The target is a phosphotransferase from Deinococcales.

Target sequence: MSDAFLILGAPAAGKSTVARALTRRFTRGVHIPVDDVRHMVTSGLVDMSFEISDHLLAQLALAHEAAALMARTYTRGGFTVALDDFWFGAQPEADYTRVLGPDLHLVLLRPQRAAALARLAARGTDGDSFRPLLEQAIAFVDDELERHPKTGWHVIDSTRLTVEETVDAILHATGVQPR

Starting minibinder sequence: EETAEEFLERILRRAPELSERYSRMVDRGDVSAEADRLFLELMVIFYGAFYFAERFGDDGSDEAALEDFYRRVQRQR

Modelled complex:
């Protein structure tokens, strides 16, 4: 059975780019962007919004299961798989490990906070309006990881890393050798 | 009707409140759908912050950037 990776991160954390680059390190690789799986719904798609509904949560669960089954199909076929998804809830791996088992490599990408803050600082007054919200986002992620340690997860701080260096860190942390 | 600036101010007040509520639920072992809803709500809000930090408005005023953020948070597709 080939390896599977679940790569989570905040929106715009580069998780899809990293997941795709990771799979390209292998002779046989598949990238599964889970939000694209959710968007295969052509009628009745529940929009992701500030007010989160039970209907949205149900559609997210369907997408998790469908993506995990797709990943299992390819790993049984000899492909290395990387799924990427939102960091969803306190146990974001639950739907995936139910299908893929305990050998799924769990990777969490921290936001590129220093780069984001530097970009805002470079904007001066234009960036100042959003700086407090970005700082709250950074604080929330830091507090969450400190208060609720993600045992079994590989937490990667990509703040000073390129995409390829982030992939190297994932392979090092998981002990997986590209073949 | 709420302006983009009023929306941002409301979100800045609400986000810490939501964060504290979520953390208390998880601290007591509550991993229910309600806890997941709060976490996702926070991540949608924070998505806007990181998206804005990565992108600056094409014609670059604080008003245009706030309006763009407001529209993206209201329309996540």
């Amino acid at each position: 059975m080939s390896d599977a990776f679940l790569i989570l991160g905040a929106p715009a954390a580069g998780k899809s780019t990293v997941a795709r680059a990771l799979t390209r390190r292998f002779t046989r690789g598949v990238h599964i962007p889970v939000d694209d799986v959710r968007h295969m719904v052509t009628s009745g798609l529940v929009d992701m919004s500030f007010e989160i509904s039970d209907h949205l949560l149900a559609q997210l669960a369907l997408a998790h299961e469908a993506a995990a089954l797709m990943a299992r199909t390819y790993t049984r076929g000899g492909f290395t798989v990387a799924l990427d998804d939102f960091w969803f809830g306190a146990q974001p791996e639950a739907d995936y490990t139910r299908v893929l088992g305990p050998d799924l490599h769990l990777v969490l990408l921290r936001p590129q906070r220093a780069a984001a803050l530097a970009r805002l600082a470079a904007r001066g007054t234009d960036g100042d309006s959003f700086r407090p919200l970005l700082e709250q986002a950074i604080a929330f992620v830091d507090d969450e990881l400190e208060r609720h340690p993600k045992t079994g997860w590989h937490v990667i701080d990509s703040t000073r890393l390129t995409v390829e260096e982030t992939v190297d860190a994932i392979l090092h942390a998981t002990g997986v050798q590209p073949r | 009707e709420e302006t983009a600036e009023e929306f941002l101010e409301r979100i800045l007040r609400r986000a810490p409140e939501l964060s504290e509520r979520y953390s208390r639920m998880v601290d007591r072992g509550d991993v229910s759908a309600e806890a997941d809803r709060l976490f996702l709500e926070l991540m949608v809000i924070f998505y806007g912050a990181f998206y804005f930090a990565e992108r600056f408005g094409d014609d670059g005023s604080d008003e245009a950037a706030l309006e763009d953020f407001y529209r993206r948070v209201q329309r996540q597709r």

Every structure and outcome here comes from a computational prediction of the interface, not from measurement.

## Round 1: Position 69

The binder mutation Phe69→Trp is predicted to stabilize the complex and gives the new incumbent. On helix 3, phenylalanine lies against target Phe130 and Leu133. In a shifted pose, tryptophan instead meets target Ser49 and Phe50 and hydrogen-bonds to the Met48 backbone. Its ring NH, a donor that phenylalanine lacks, may explain the gain.

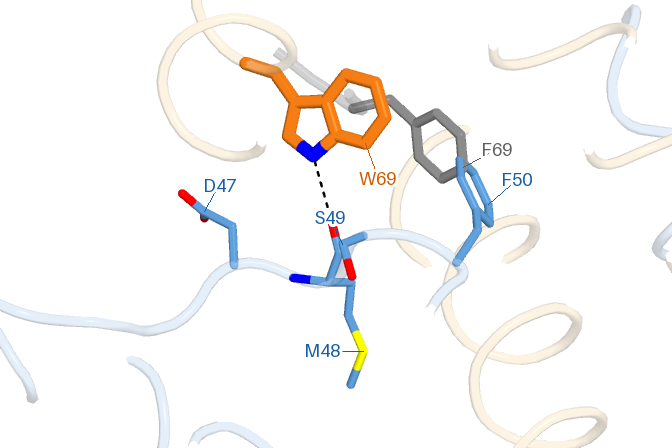
Phe69→Trp near target Met48, Ser49 and Phe50, with the old binder overlaid on the new pose, the old side chain gray, the new orange and target residues blue. Dashes in these pictures mark polar contacts in a single prediction; the text follows the consensus of the predictions, so the two can differ.

## Round 2: Positions 69 and 76

Together, Trp69→Leu and Gln76→Phe are computed to be unfavorable, so the incumbent stays. These helix 3 residues trade hydrogen bonds to the target backbone at Met48 and Asp47 for nonpolar contacts with Phe130 and Met48, and the pose moves. Losing either bond could be costly.

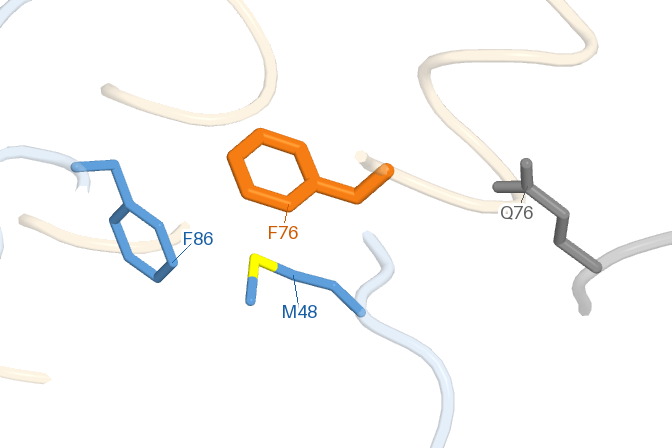
Gln76→Phe near target Met48 and Phe86, with the old binder overlaid on the new pose.

## Round 3: Position 46

Phe46→Val is predicted to destabilize the complex and is discarded. From helix 2, the ring covers target Gln136, Ala137 and Phe140, whereas valine, in an altered pose, touches Ala137 and Val141. It is probably too small to cover the same surface.

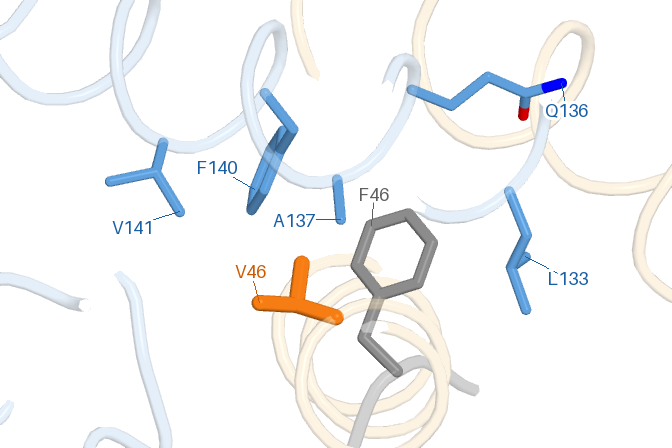
Phe46→Val beside target Gln136, Ala137, Phe140 and Val141.

## Round 4: Positions 7 and 73

Pairing Phe7→Gln with Val73→Ile is computed to be unfavorable, and neither is kept. On helix 1, Phe7 rests on target Phe50 and Glu51, while glutamine only grazes Phe50. Binder position 73 contacts target Ser49 either way, making the lost ring the likelier cause.

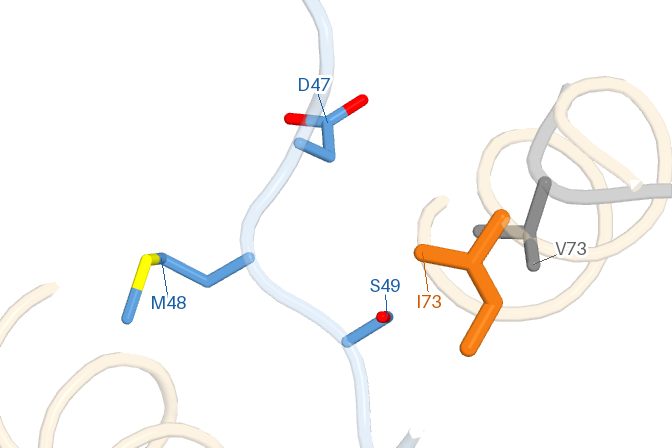
Val73→Ile near target Asp47, Met48 and Ser49.

## Round 5: Position 22

Tyr22→Leu is predicted to destabilize the complex greatly and is rejected. This helix 1 tyrosine lies against target Phe140 and hydrogen-bonds to Glu144. Leucine cannot supply that polar interaction, a plausible cause, although the mutant yields no reliable pose to inspect.

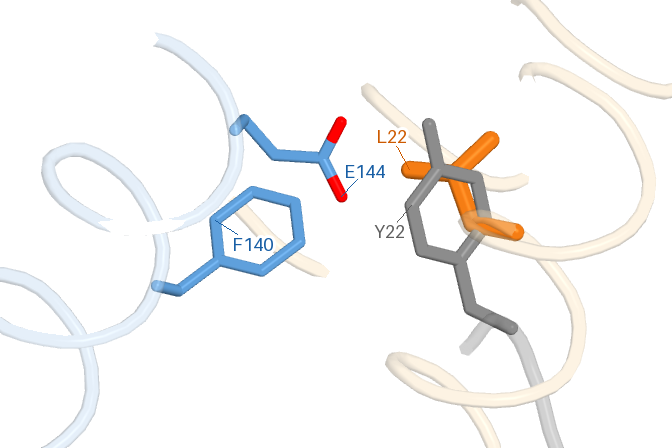
Tyr22→Leu with target Phe140 and Glu144.

## Round 6: Positions 39 and 47

Phe39→Arg and Tyr47→Arg, both on helix 2, are jointly computed to be favorable and enter the incumbent. Arg47 retains tyrosine's contact with target Phe86, adds Met48 and forms salt bridges with Asp35 and Asp85. Arg39 keeps only target Glu144 from a patch that included Trp87, Gly89 and Phe140. Positive charge plausibly suits these acidic surroundings, but neither mutation can be credited alone.

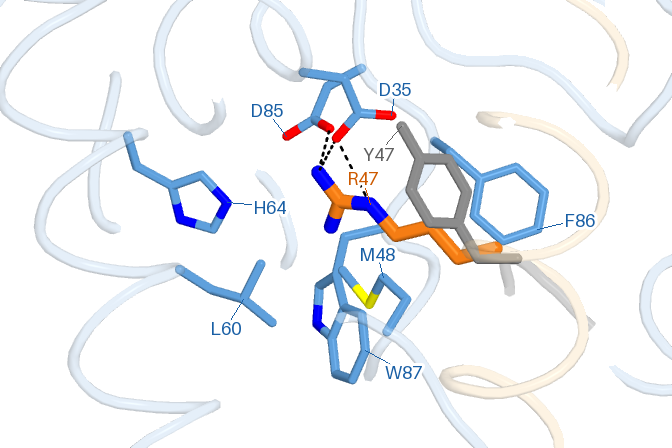
Tyr47→Arg among target Asp35, Met48, Asp85 and Phe86.

## Round 7: Positions 10 and 55

Arg10→Ile with Arg55→Tyr is computed to be strongly unfavorable, leaving the incumbent in place. Binder position 10 loses only a glancing contact with target Phe50. Position 55 gives up a salt bridge to target Asp36 and merely brushes Arg123. That loss, along with a shifted pose, may account for the decline.

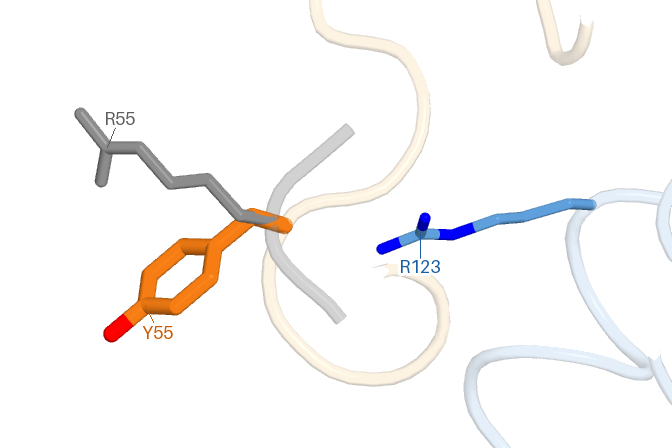
Arg55→Tyr near target Arg123, with the old binder overlaid on the new pose.

## Round 8: Positions 53 and 62

Ala53→Thr and Asp62→Arg are together predicted to destabilize the complex and are dropped. Threonine adds target Leu134 to an existing Phe130 contact, while arginine, on helix 3, turns a like-charge approach to target Asp128 into a salt bridge. These apparent gains do not explain the result.

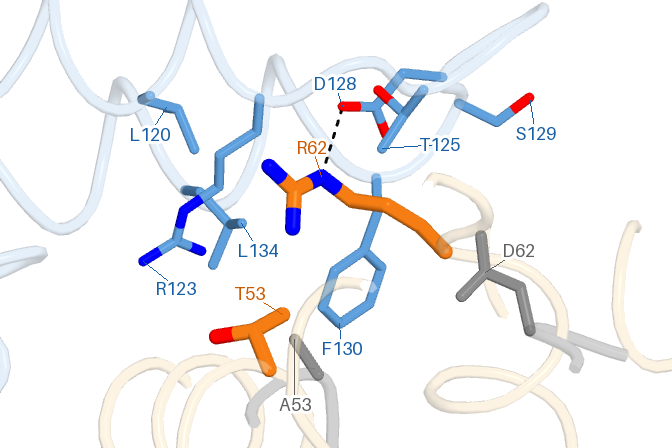
Asp62→Arg and Ala53→Thr near target Asp128, Phe130 and Leu134.

## Round 9: Position 39

The charge reversal Arg39→Glu is computed to be unfavorable, so arginine remains. The side chain leaves target Glu144 for Gly89 and a hydrogen bond to the Ala90 backbone. Repulsion from Glu144 may outweigh the new bond.

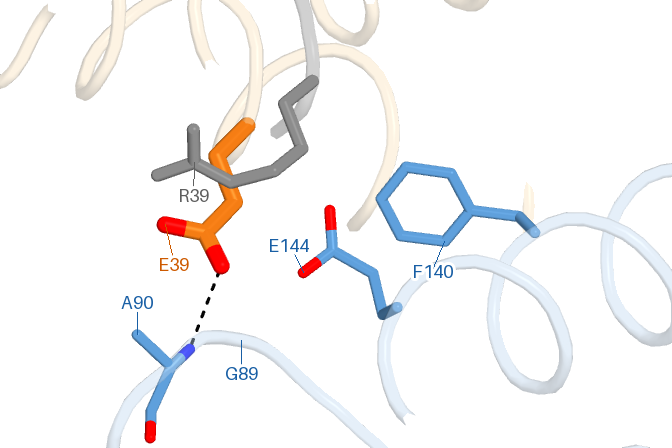
Arg39→Glu near target Gly89, Ala90 and Glu144.

## Round 10: Position 54

Glu54→Asn leaves predicted stability essentially unchanged, and the incumbent stands. Glutamate, on helix 2, has no consistent partner, whereas asparagine hydrogen-bonds to target Arg123. Such a bond may do little more than replace bonds to water.

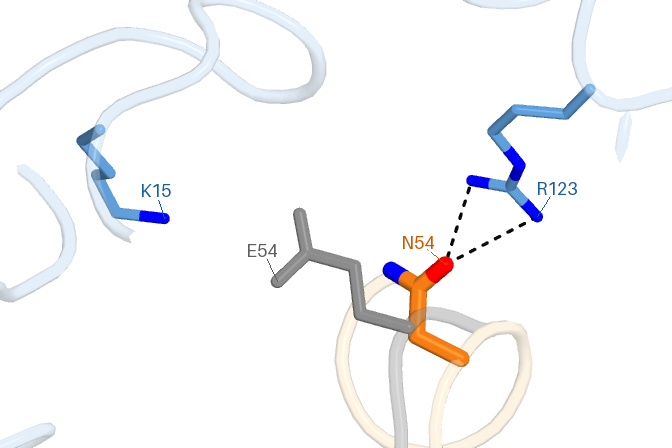
Glu54→Asn near target Lys15 and Arg123.

## Round 11: Positions 22 and 37

Combining Tyr22→Lys with Arg37→Met is computed to be neutral, and neither is adopted. Lysine replaces tyrosine's hydrogen bond to target Glu144 with a salt bridge, though it loses Phe140 and approaches the positive Arg147. Binder position 37 still touches target Ile52. Compared with leucine in round 5, lysine suggests that a polar partner for Glu144 matters more than a ring.

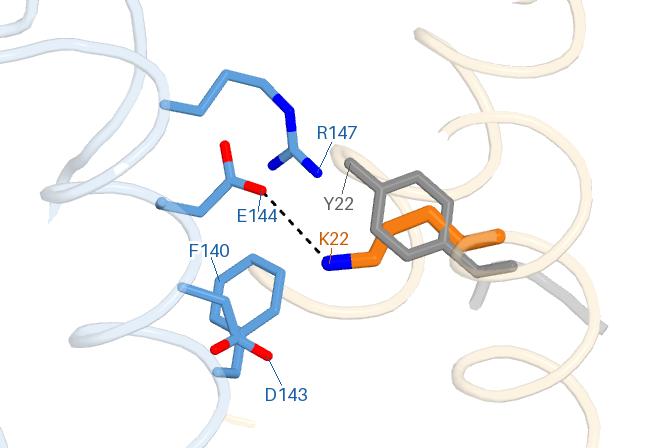
Tyr22→Lys near target Phe140, Glu144 and Arg147.

## Round 12: Positions 37, 44, 47 and 62

Arg37→Gly, Val44→Met, Arg47→Met and Asp62→Asn together make little difference to predicted stability, so the incumbent holds. As the pose shifts, binder positions 37 and 62 disengage from target Ile52 and Asp128. Met47 loses the salt bridges to target Asp35 and Asp85, but both methionines reach Phe88. New packing or relieved repulsion may offset the lost bridges.

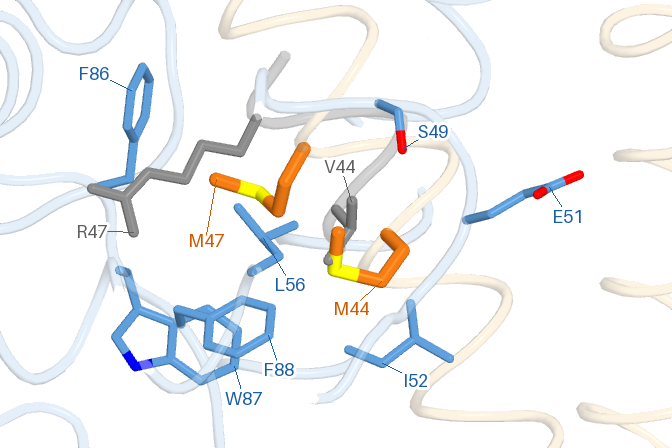
Val44→Met and Arg47→Met near target Ile52, Phe86 and Phe88.

## Round 13: Position 42

For Leu42→Tyr, the prediction is severe destabilization, and leucine is retained. It sits on helix 2 against target Phe140, where a larger, more polar side chain may not fit. The mutant cannot be placed reliably, so this explanation is tentative.

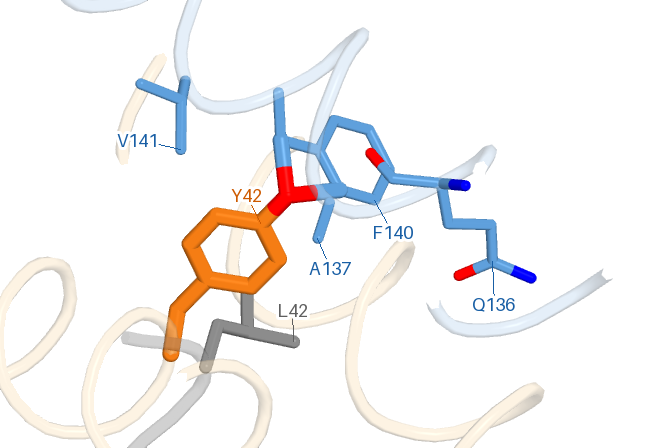
Leu42→Tyr with target Gln136, Ala137, Phe140 and Val141.

## Round 14: Position 45

Ile45→Tyr is computed to be unfavorable and is set aside. On helix 2, tyrosine keeps the contact with target Phe50 and adds Leu133. However, binder Ile11 and Leu12 lose target Leu133 and Pro132, respectively, suggesting that the ring crowds out existing packing.

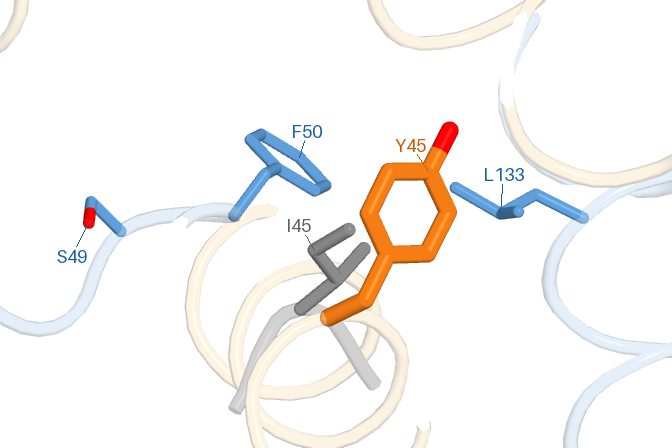
Ile45→Tyr near target Ser49, Phe50 and Leu133.

## Round 15: Position 52

Phe52→Tyr is predicted to stabilize the complex substantially and joins the incumbent. This helix 2 ring stays against target Phe130 and now also touches and hydrogen-bonds to Asp47. The added hydroxyl probably helps by reaching a polar partner while preserving aromatic packing.

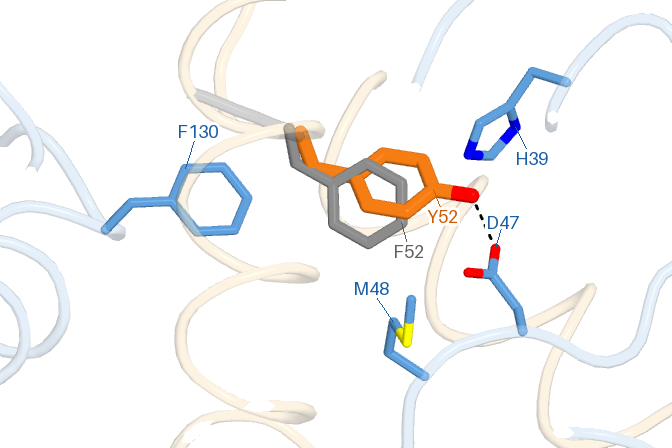
Phe52→Tyr among target His39, Asp47, Met48 and Phe130.

## Round 16: Positions 14 and 52

Arg14→Phe plus Tyr52→Ser is computed to be highly unfavorable, and both are rejected. Binder position 14 contacts target Phe50 before and after. Serine loses target Asp47 and scarcely reaches Phe130, suggesting that the hydroxyl needs a ring to position it, although binder Phe14 may share responsibility.

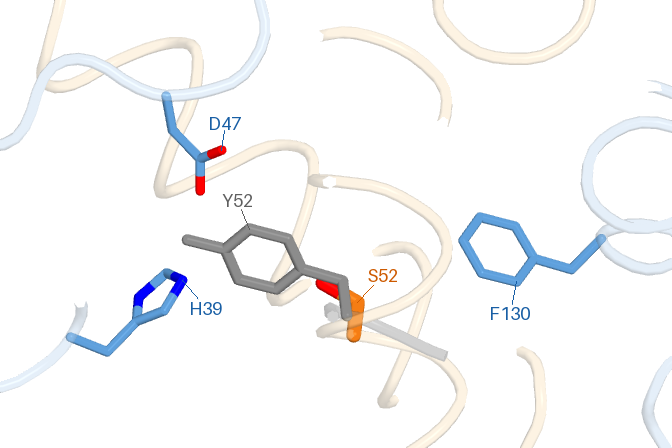
Tyr52→Ser near target His39, Asp47 and Phe130.

## Round 17: Positions 18, 47, 56 and 62

Leu18→Ile, Arg47→Lys, Phe56→His and Asp62→Glu are collectively predicted to stabilize the complex, and all are kept. Lysine preserves the salt bridges to target Asp35 and Asp85 and the hydrogen bond to the Phe86 backbone, adding contacts with Leu60 and Trp87. The longer Glu62, still near target Asp128, gains Phe130 and further hydrogen bonding to Ser129.

Ile18 touches target Phe50 as leucine does, and His56 skims target Phe130 where phenylalanine has no lasting contact. Binder positions 47 and 62 thus seem the likeliest contributors, but neither is tested separately.

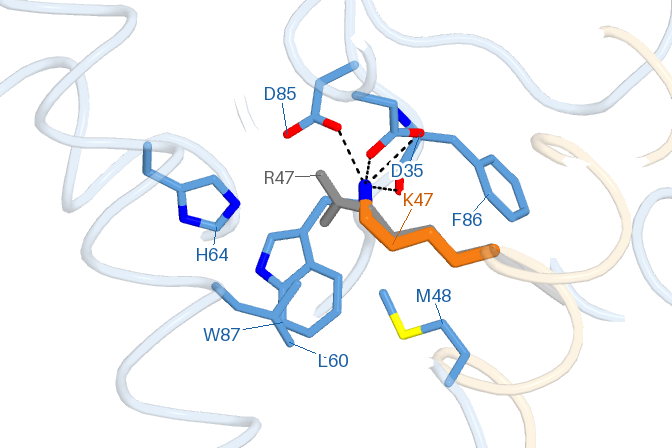
Arg47→Lys among target Asp35, Leu60, Asp85, Phe86 and Trp87.

## Round 18: Position 12

Leu12→Asp is computed to have no appreciable effect, so the incumbent is unchanged. On helix 1, leucine rests against target Pro132 and Leu133, which aspartate hardly reaches. This packing apparently contributes little.

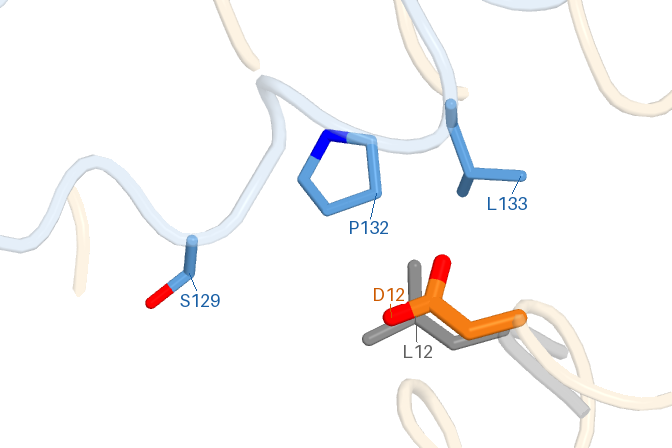
Leu12→Asp near target Ser129, Pro132 and Leu133.

## The resulting design

The best design is the incumbent from round 17, predicted to form a far more stable complex than the starting binder. It carries Leu18→Ile, Phe39→Arg, Tyr47→Lys, Phe52→Tyr, Phe56→His, Asp62→Glu and Phe69→Trp.

Final sequence: EETAEEFLERILRRAPEISERYSRMVDRGDVSAEADRLRLELMVIFKGAFYYAERHGDDGSEEAALEDWYRRVQRQR

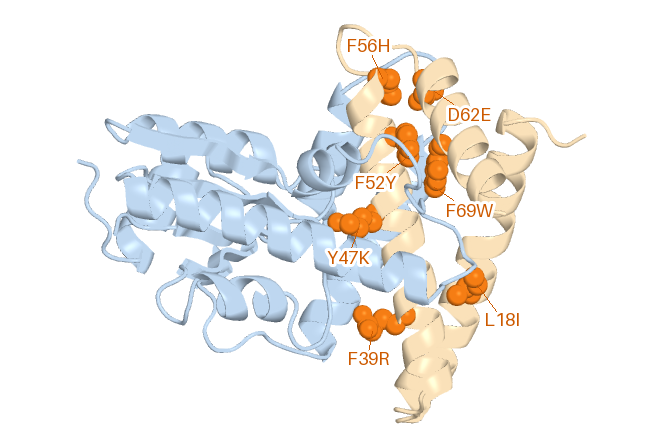
The final complex, with the target pale blue, the binder pale orange and side chains that differ from the start as orange spheres.

## What the target wants

The predictions favor side chains that combine packing with a well-placed polar group. The clearest cases are binder Tyr52, spanning target Phe130 and Asp47, and binder Trp69, bonding to the target's Met48 backbone. Binder position 22 appears to need a partner for target Glu144, such as tyrosine or lysine.

Helix 2 carries much of the modelled interface. The predictions prefer its Leu42 and Phe46 against target Phe140, and arginine over glutamate at position 39 near target Glu144. The best design also points Lys47 at target Asp35 and Asp85, and Glu62 at target Ser129, though their support comes only from combined mutations, and one combination tolerates methionine at 47.

The computed results argue against leucine at binder position 22, tyrosine at 42 or 45, and small replacements at 46 or, probably, 52. They also caution against removing Arg55. An extra hydrogen bond or salt bridge does not ensure a predicted gain, and the largest single improvement comes from adding a polar group to a ring that already packs against the target.